Designing a minibinder against a helix-turn-helix regulator

The target is a helix-turn-helix transcriptional regulator from Hyphomicrobiales, or possibly one domain of it: MLYGALTAIQEDGASLRRDEALAVLADSLLREHPLETLPAVPAAIRLVQEVIDDDPTAPVTLAELARASGLSRFQVVRGFSHAFGLTPHAYLVQRRIDLARQLITGGAALADAALDSGFADQSHVTRHFVRRFGFPPGALSAVAI

The starting design is a 67-residue minibinder: LSFAALARFLGPRRFRELMERPQRPLIPYLDSLPDNPPPEELARAEAAVEAFWEIEEVAEKAEAEEE

Here is the predicted structure of the unmutated complex.
């Protein structure tokens, strides 16, 4: 239930349980509330999302997102933030961190996870992971045993 | 002050909310603007979003250069 998922996130800070709870909630919402019941994401903002999703490991600039969408840079940031609750940069970083976490939880070596998620190296992903979650990614692998 | 120390101080719930919120001064400023602002205001808005993007890039770059 939604209350149990929120309580689990608050009590433990366990990122694995949080990700599973968020996935269950997202699936439930999509099943009960198809995208047709949500405000339409503007077509130009979907183009911004598609540029990021096409290759989240590639370097992207705000000028490129604006050019691809036909919007000003100001409109990209405002519109994307309204549609997704994150700036385009934060969304890109979130996608990379989520990929790294999923790979590590699935048993990937940390060096492989860094490469596959678009970070420069193992130390770079470790610093971002610790900064975001308060523990190193190696601790996640050890707990999974 | 590190993110790890901040997360300990705030707790996981408040830390998550902080990390996932849009920057407060930027988003309210952008929301105050019409869709097609005058050229001078548009230039200021674009400078603001470029500065914010650059701050995020610089933070990541600084961490990559740290040994």
């Amino acid at each position: 239930m939604l209350y149990g998922a929120l309580t689990a996130i608050q009590e433990d800070g366990a990122s694995l349980r949080r990700d599973e709870a968020l996935a269950v909630l997202a699936d439930s919402l999509l099943r009960e509330h198809p995208l047709e019941t949500l405000p339409a994401v503007p077509a130009a903002i979907r183009l911004v999302q598609e540029v990021i999703d096409d290759d989240p490991t590639a370097p992207v600039t705000l000028a490129e997102l604006a050019r691809a969408s036909g919007l000003s840079r100001f409109q990209v940031v405002r519109g994307f933030s309204h549609a997704f609750g994150l700036t385009p940069h934060a969304y890109l970083v979130q996608r990379r961190i989520d990929l790294a976490r999923q790979l590590i939880t699935g048993g990937a070596a940390l060096a492989d996870a860094a490469l596959d998620s678009g970070f420069a190296d193992q130390s770079h992903v470790t610093r971002h992971f610790v900064r975001r979650f308060g523990f190193p990614p190696g601790a996640l692998s050890a707990v999974a045993i | 002050l590190s993110f790890a120390a901040l997360a300990r101080f705030l707790g996981p719930r408040r830390f998550r909310e902080l990390m996932e919120r849009p920057q407060r001064p930027l988003i309210p400023y952008l929301d105050s603007l019409p869709d097609n602002p005058p050229p001078e205001e548009l230039a200021r808005a674009e400078a603001a979003v470029e500065a914010f993007w650059e701050i995020e890039e610089v933070a990541e770059k600084a961490e990559a250069e740290e040994e």

The site on the target is mostly helical. It offers nonpolar side chains at L62, F74 and V77, histidines at H82, H89, H124 and H128, and positive charges at R73, R78, R127 and R131. The binder meets it with its second and third helices and the loop between them. All structures and changes in binding described here come from a computer model that evaluates predicted interfaces, and none is measured. Each trial changes residues of the binder and is compared with the working design, the best one so far.

1. What happens with F3Y, E50F and E63K? F3 has no lasting contact with the target, while E50 and E63 form salt bridges with target R73 and R131. The variant ranks far lower, and the model cannot place it reliably. Two attractions to arginine are removed and one becomes a possible repulsion, which may explain the result.

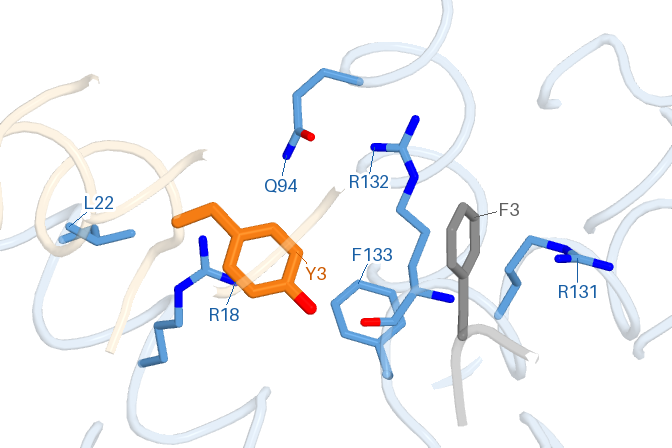
F3Y is overlaid on the earlier pose near target R18, R131 and R132, with the old side chain gray, the new one orange and target residues blue. Each close-up shows one of several predicted models, with close polar atoms joined by dashes; some don't hold up in repeat predictions, and the text doesn't count them.

2. How about F3M, E46Y and E66D? F3 is off the interface, E46 holds target R73 by a salt bridge and a hydrogen bond to its backbone, and E66 makes a backbone hydrogen bond with target R127. Predicted affinity decreases sharply, with no dependable binding geometry. E66D keeps its charge, so the loss of the acid at 46 is the likelier cause.

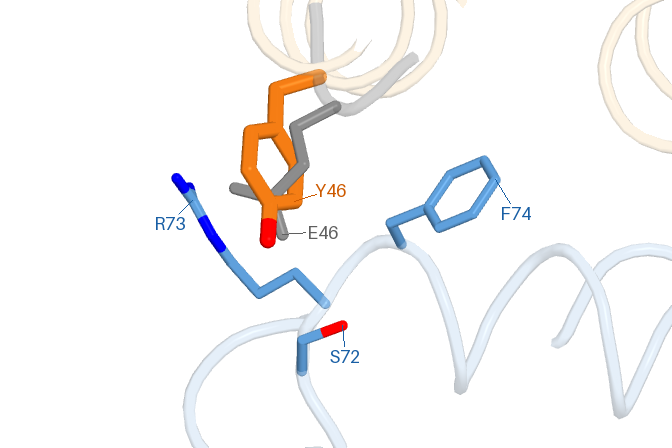
E46Y is shown with target S72, R73 and F74.

3. What do E46K, E63R and E66W do, replacing acids that contact target R73, R131 and R127? They are predicted to destabilize the complex severely, leaving its arrangement uncertain. Two new positive charges would face arginines, so repulsion is a reasonable inference.

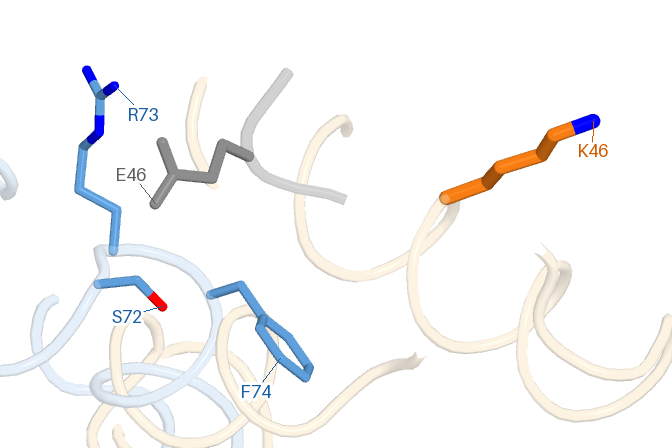
E46K is overlaid on the earlier pose beside target S72, R73 and F74.

4. Where do A4W, E46W and E63D lead? A4 makes no regular contact, and the glutamates pair with target R73 and R131. This design ranks much lower and finds no convincing fit. Tryptophan cannot replace a salt bridge, and the shorter aspartate may fall short of its partner.

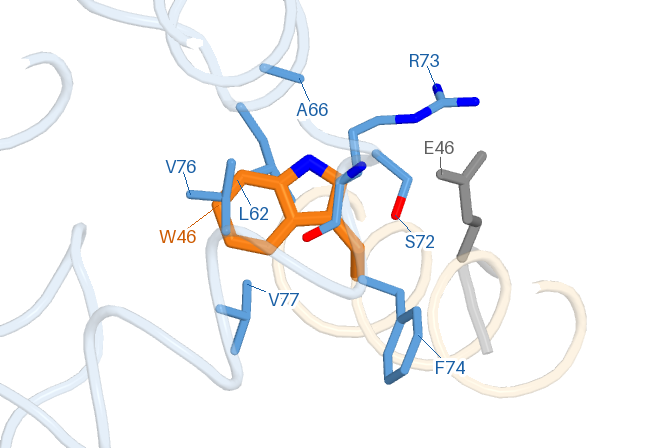
E46W is overlaid on the earlier pose among target L62, S72, R73 and F74.

5. And M19Y, E46D and E60A? M19 rests against target R132, E46 grips R73, and E60 lies on H128. Predicted affinity is essentially unchanged, so the starting design stays. In a shifted pose, D46 keeps the salt bridge and hydrogen-bonds to the backbone of both target R73 and F74. A60 makes a backbone hydrogen bond with target H124, but Y19 loses contact and binder W53 leaves target V60. Gains and losses may cancel.

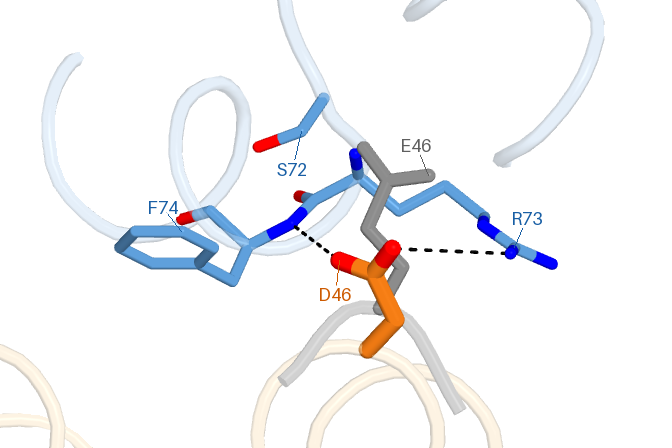
E46D is shown with target S72, R73 and F74, the old binder overlaid on the new pose.

6. What if E46D comes with L42K and V49A? E46 pairs with target R73, L42 lies against F74, and V49 touches L62, R73, F74 and V77. The variant ranks higher and becomes the working design. The binder shifts, and D46 again keeps its salt bridge while bonding to two backbone positions. K42 still meets target F74, A49 keeps F74 and V77, and binder E66 loses its hydrogen bond to target R127. Shorter side chains at 46 and 49 may let the third helix sit more snugly, though no change is tested alone.

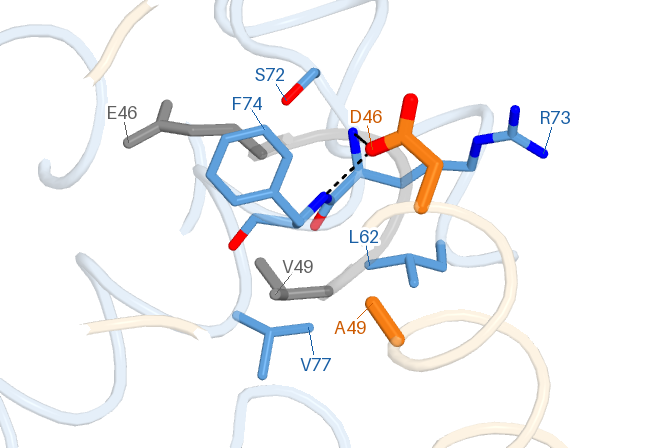
V49A and E46D are shown with target L62, R73, F74 and V77, the old binder overlaid on the new pose.

7. How does the design take D31L and P34Y? D31 hydrogen-bonds to target H82, and P34 only grazes F74 and R78. The pair is predicted to destabilize the complex greatly, and no trustworthy pose emerges. Leucine's side chain cannot make that hydrogen bond, and removing proline may loosen the connecting loop.

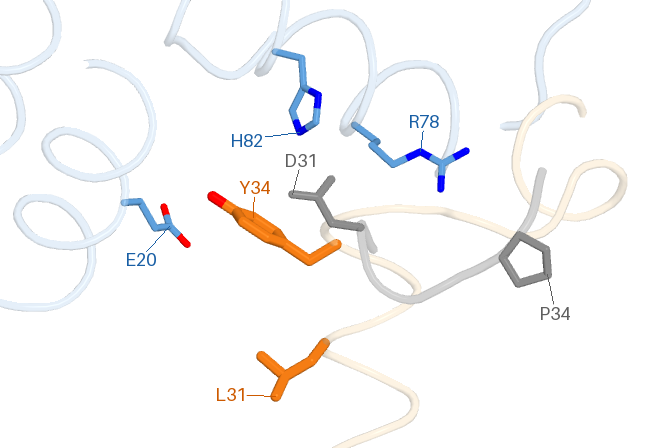
P34Y and D31L are overlaid on the earlier pose near target R78 and H82.

8. What follows from P25R, A45V, E60A and A64E? P25 is clear of the target, A45 sits on target F74, E60 on H124 and H128, and A64 on H124. Predicted affinity decreases steeply, and the binder's placement is unresolved. E60A appeared in the neutral trial 5, so crowding where the two alanines were is a plausible suspect.

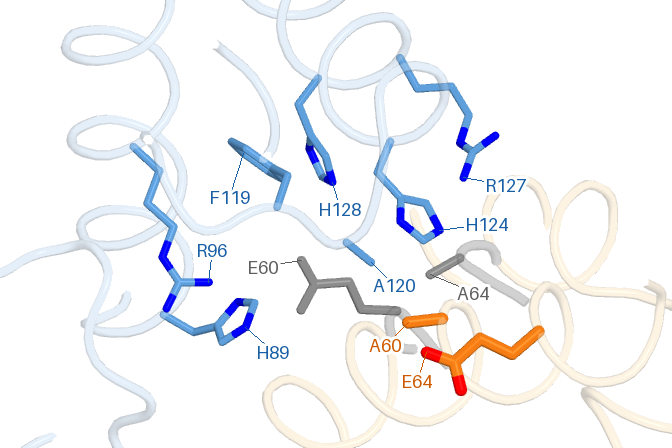
E60A and A64E are shown with target H89, H124, R127 and H128.

9. Next come P28R, D46R and E60A: what do they do? P28 has no stable partner, D46 binds target R73 and the F74 backbone, and E60 rests on H124 and H128. The design ranks far lower, without a credible docked structure. Arginine at 46 would oppose target R73, and every variant without an acid there has fared similarly, although always with other changes.

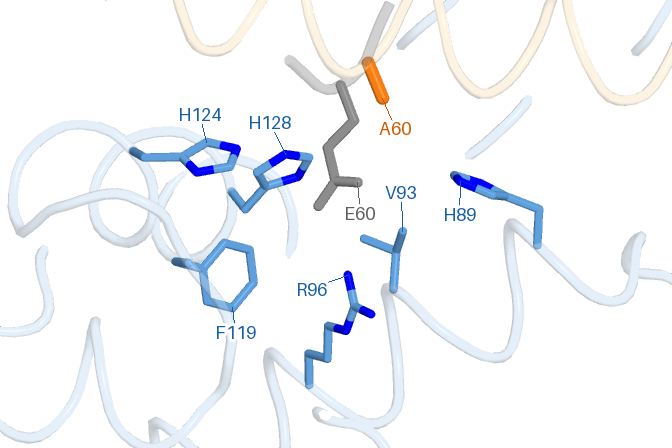
E60A is overlaid on the earlier pose near target H89, V93, H124 and H128.

10. What about D35Y, P37W, A45L and A49W? D35 forms a salt bridge with target R78 and a backbone hydrogen bond with Q75. The other three surround target F74, with A49 also on V77. A large decrease in affinity is predicted, and the model settles on no pose. The added bulk probably leaves F74 too little room, and a salt bridge is removed as well.

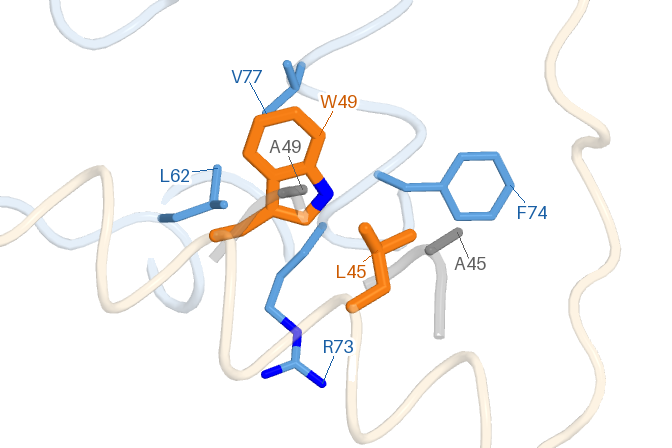
A49W and A45L are overlaid on the earlier pose around target R73, F74 and V77.

11. What comes of I27M and E67Q? I27 touches target S81, and E67 now lies near the similarly charged target D121. Together they are predicted to stabilize the complex, and both enter the working design. M27 keeps the S81 contact, while Q67 just brushes target S123. Relief of repulsion at the binder's tail is a likely reason, though methionine's flexibility could contribute.

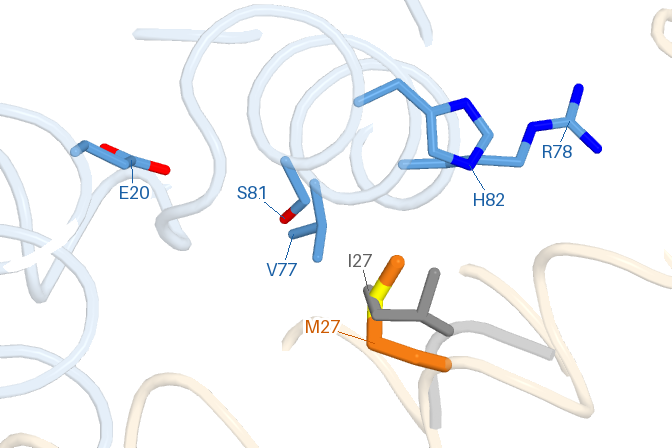
I27M is shown with target V77, R78, S81 and H82.

12. How do P34A, A49Y and E63D fare? P34 skims target F74 and R78, A49 contacts F74 and V77, and E63 binds R127 and R131. They rank much lower, with no reliable model of the complex. Tyrosine may be too large at 49, as tryptophan may have been, but either companion change could also matter.

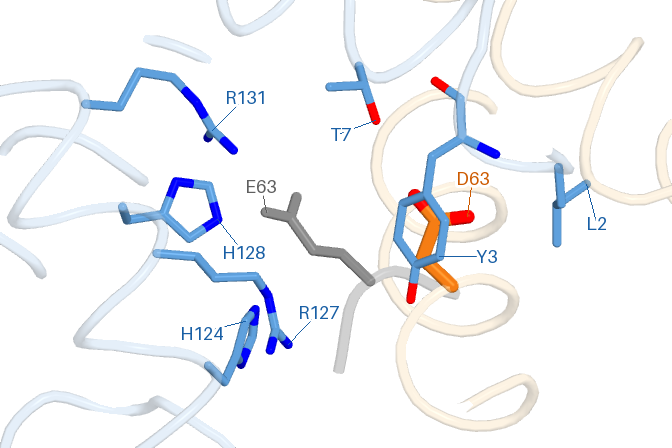
E63D is overlaid on the earlier pose near target H124, R127, H128 and R131.

13. Suppose E20R joins two reversions, K42L and Q67E: what then? Binder E20 and Q67 scarcely reach target A5 and S123, and K42 lies on F74. Predicted affinity decreases. L42 still contacts target F74, while R20 and E67 have no persistent partners. These contacts explain little, though all three changes alter charge.

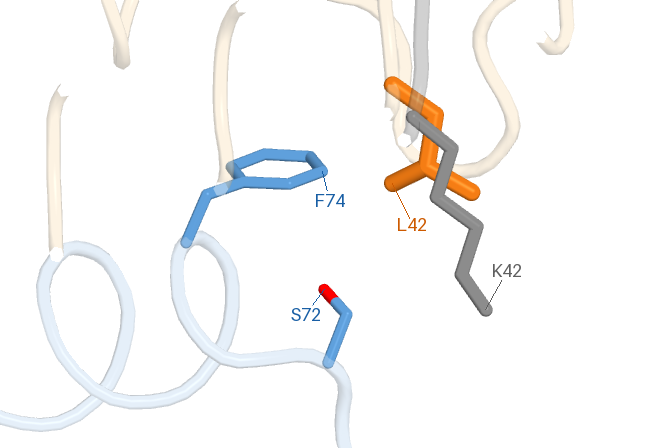
K42L is shown with target S72 and F74.

14. What is the effect of L33W, E60Q and E63D? L33 lies on target F74 and makes a backbone hydrogen bond with R78. E60 touches target V93 and hydrogen-bonds to H124 and H128, and E63 binds R127 and R131. The set is predicted to destabilize the complex strongly, leaving the binding mode in doubt. Crowding at F74 and weaker polar contacts are both possible. E63D has now appeared in three such losses, but never alone.

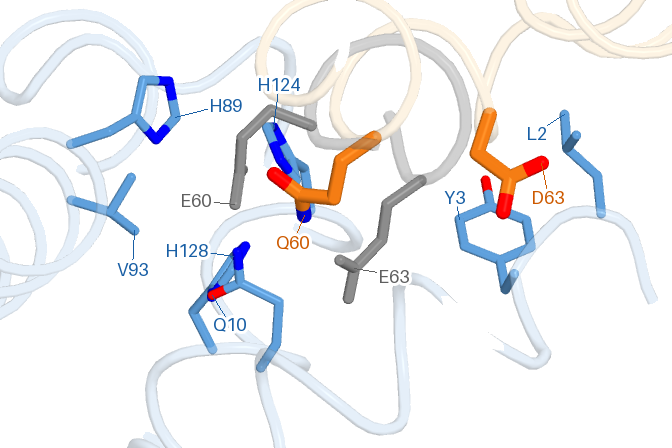
E63D and E60Q are overlaid on the earlier pose near target H89, V93, H124 and H128.

15. What do Y29L and L30Y bring? Y29 makes no consistent target contact, while L30 nestles against target F74, V77 and R78. The variant ranks far lower. Y30 keeps those partners and L29 finds none, but the pose moves. Binder Q23, M27 and D46 gain contacts with target T87, H82 and S72, while binder K42, A49 and E57 lose target F74, V77 and a hydrogen bond to H89. The third helix may be less well seated.

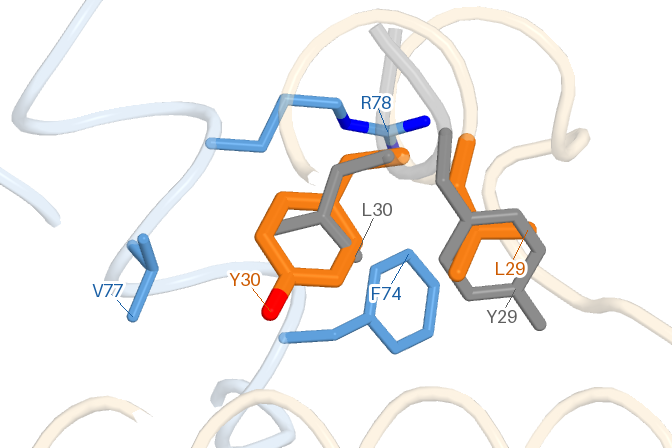
L30Y and Y29L are shown with target F74, V77 and R78.

16. How about E56N, E57Y, E66R and Q67H? E56 and E57 flank target H89, hydrogen-bonding to T87 and H89 respectively, while E66 and Q67 lightly touch R127 and S123. Predicted affinity decreases by a wide margin. In the altered pose, N56 keeps only its packing on target H89, Y57 and R66 lose contact, H67 still grazes S123, and binder E60 leaves target V93. Losing both hydrogen bonds probably costs most.

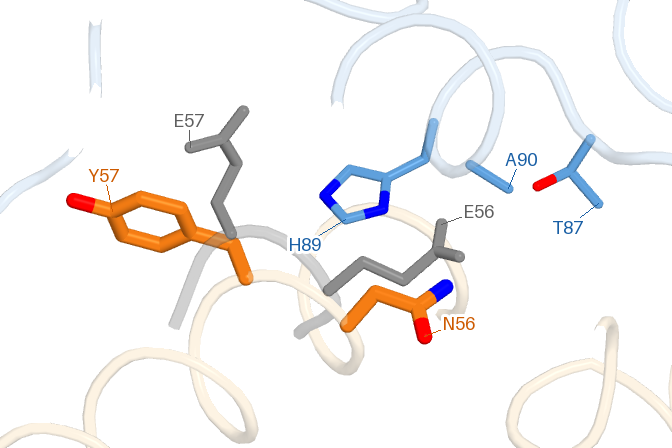
E56N and E57Y are shown with target T87, H89 and A90.

17. What happens when L30Y comes with P22L, Q23F and P28R? L30 meets target F74, V77 and R78, and the other three have no regular contacts. The design ranks far higher, and all four changes are carried forward. F23 now rests on target S81 and T87, Y30 keeps its partners, and L22 and R28 stay off the interface. Binder M27 gains target H82, binder A49 trades target V77 for R73, and binder R16 approaches the like charge of target R131. The new aromatic contact may help, as may removing two prolines from a helix. Since Y30 is shared with trial 15, that loss may stem from Y29L or from the different context.

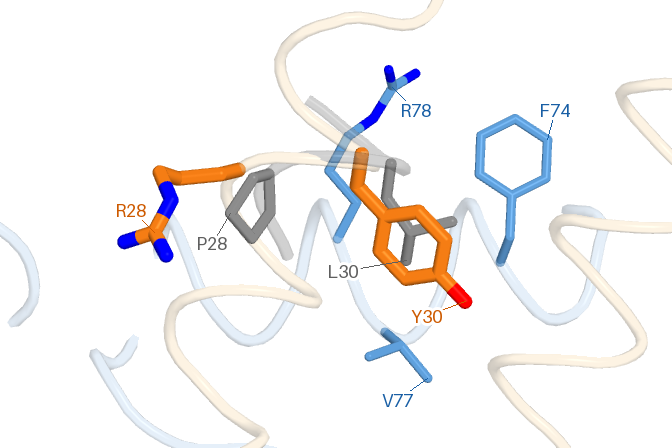
L30Y and P28R are shown with target F74, V77 and R78.

18. Where do L33T, E57Y and A64L take the design? L33 contacts target F74 and R78, E57 hydrogen-bonds to H89, and A64 sits on H124. They are predicted to destabilize the complex substantially. T33 and L64 keep their partners in a displaced pose, and binder E50 and E56 gain packing on target L62 and T87, but Y57 hardly reaches H89. As in trial 16, the missing hydrogen bond is a likely contributor.

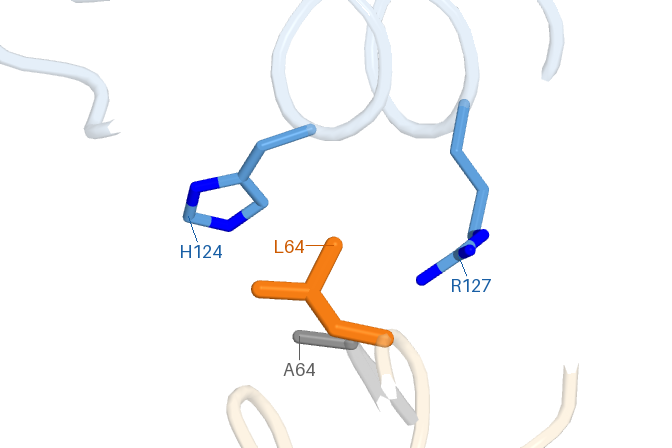
A64L is shown with target H124 and R127, the old binder overlaid on the new pose.

19. What do A49F and W53T do? A49 contacts target R73 and F74, and W53 spans T61, L62, L65, P88 and H89. The pair ranks far lower, and the model gives no assured placement. Threonine cannot cover the same surface as tryptophan, and an aromatic ring at 49 may again be too bulky.

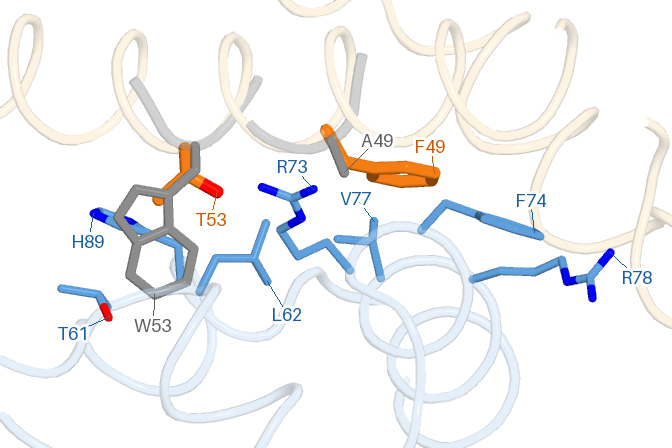
W53T and A49F are overlaid on the earlier pose near target T61, L62, R73, F74 and H89.

The best design is the one from trial 17, which ranks far higher than the start and has a confidently predicted interface. It carries P22L, Q23F, I27M, P28R, L30Y, L42K, E46D, V49A and E67Q: LSFAALARFLGPRRFRELMERLFRPLMRYYDSLPDNPPPEEKARADAAAEAFWEIEEVAEKAEAEEQ

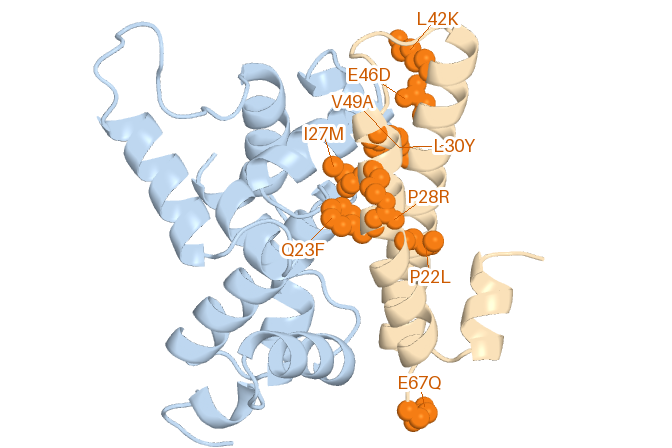
The whole final complex is shown with the target pale blue, the binder pale orange and side chains that differ from the start as orange spheres.

What does this target want from a binder? Because the changes come in groups, the roles of single positions remain inferences. The predictions favor a close fit around target F74, supplied by binder Y30, L33, P37 and K42, with small side chains at 45 and 49. They favor a large aromatic at 53 for the patch around target L62 and P88, and another at 23 against target S81 and T87, beside methionine at 27.

Around this packing, they favor acids at binder 35, 46, 50 and 63 facing target R78, R73 and R131, with aspartate at 46 also reaching the backbone. Binder D31, E56 and E57 supply hydrogen bonds to target H82, T87 and H89, while a neutral residue at 67 avoids repelling target D121. The predictions weigh against positive or aromatic replacements for the acids facing arginines, bulky rings at 49, and giving up the hydrogen bonds around target H89.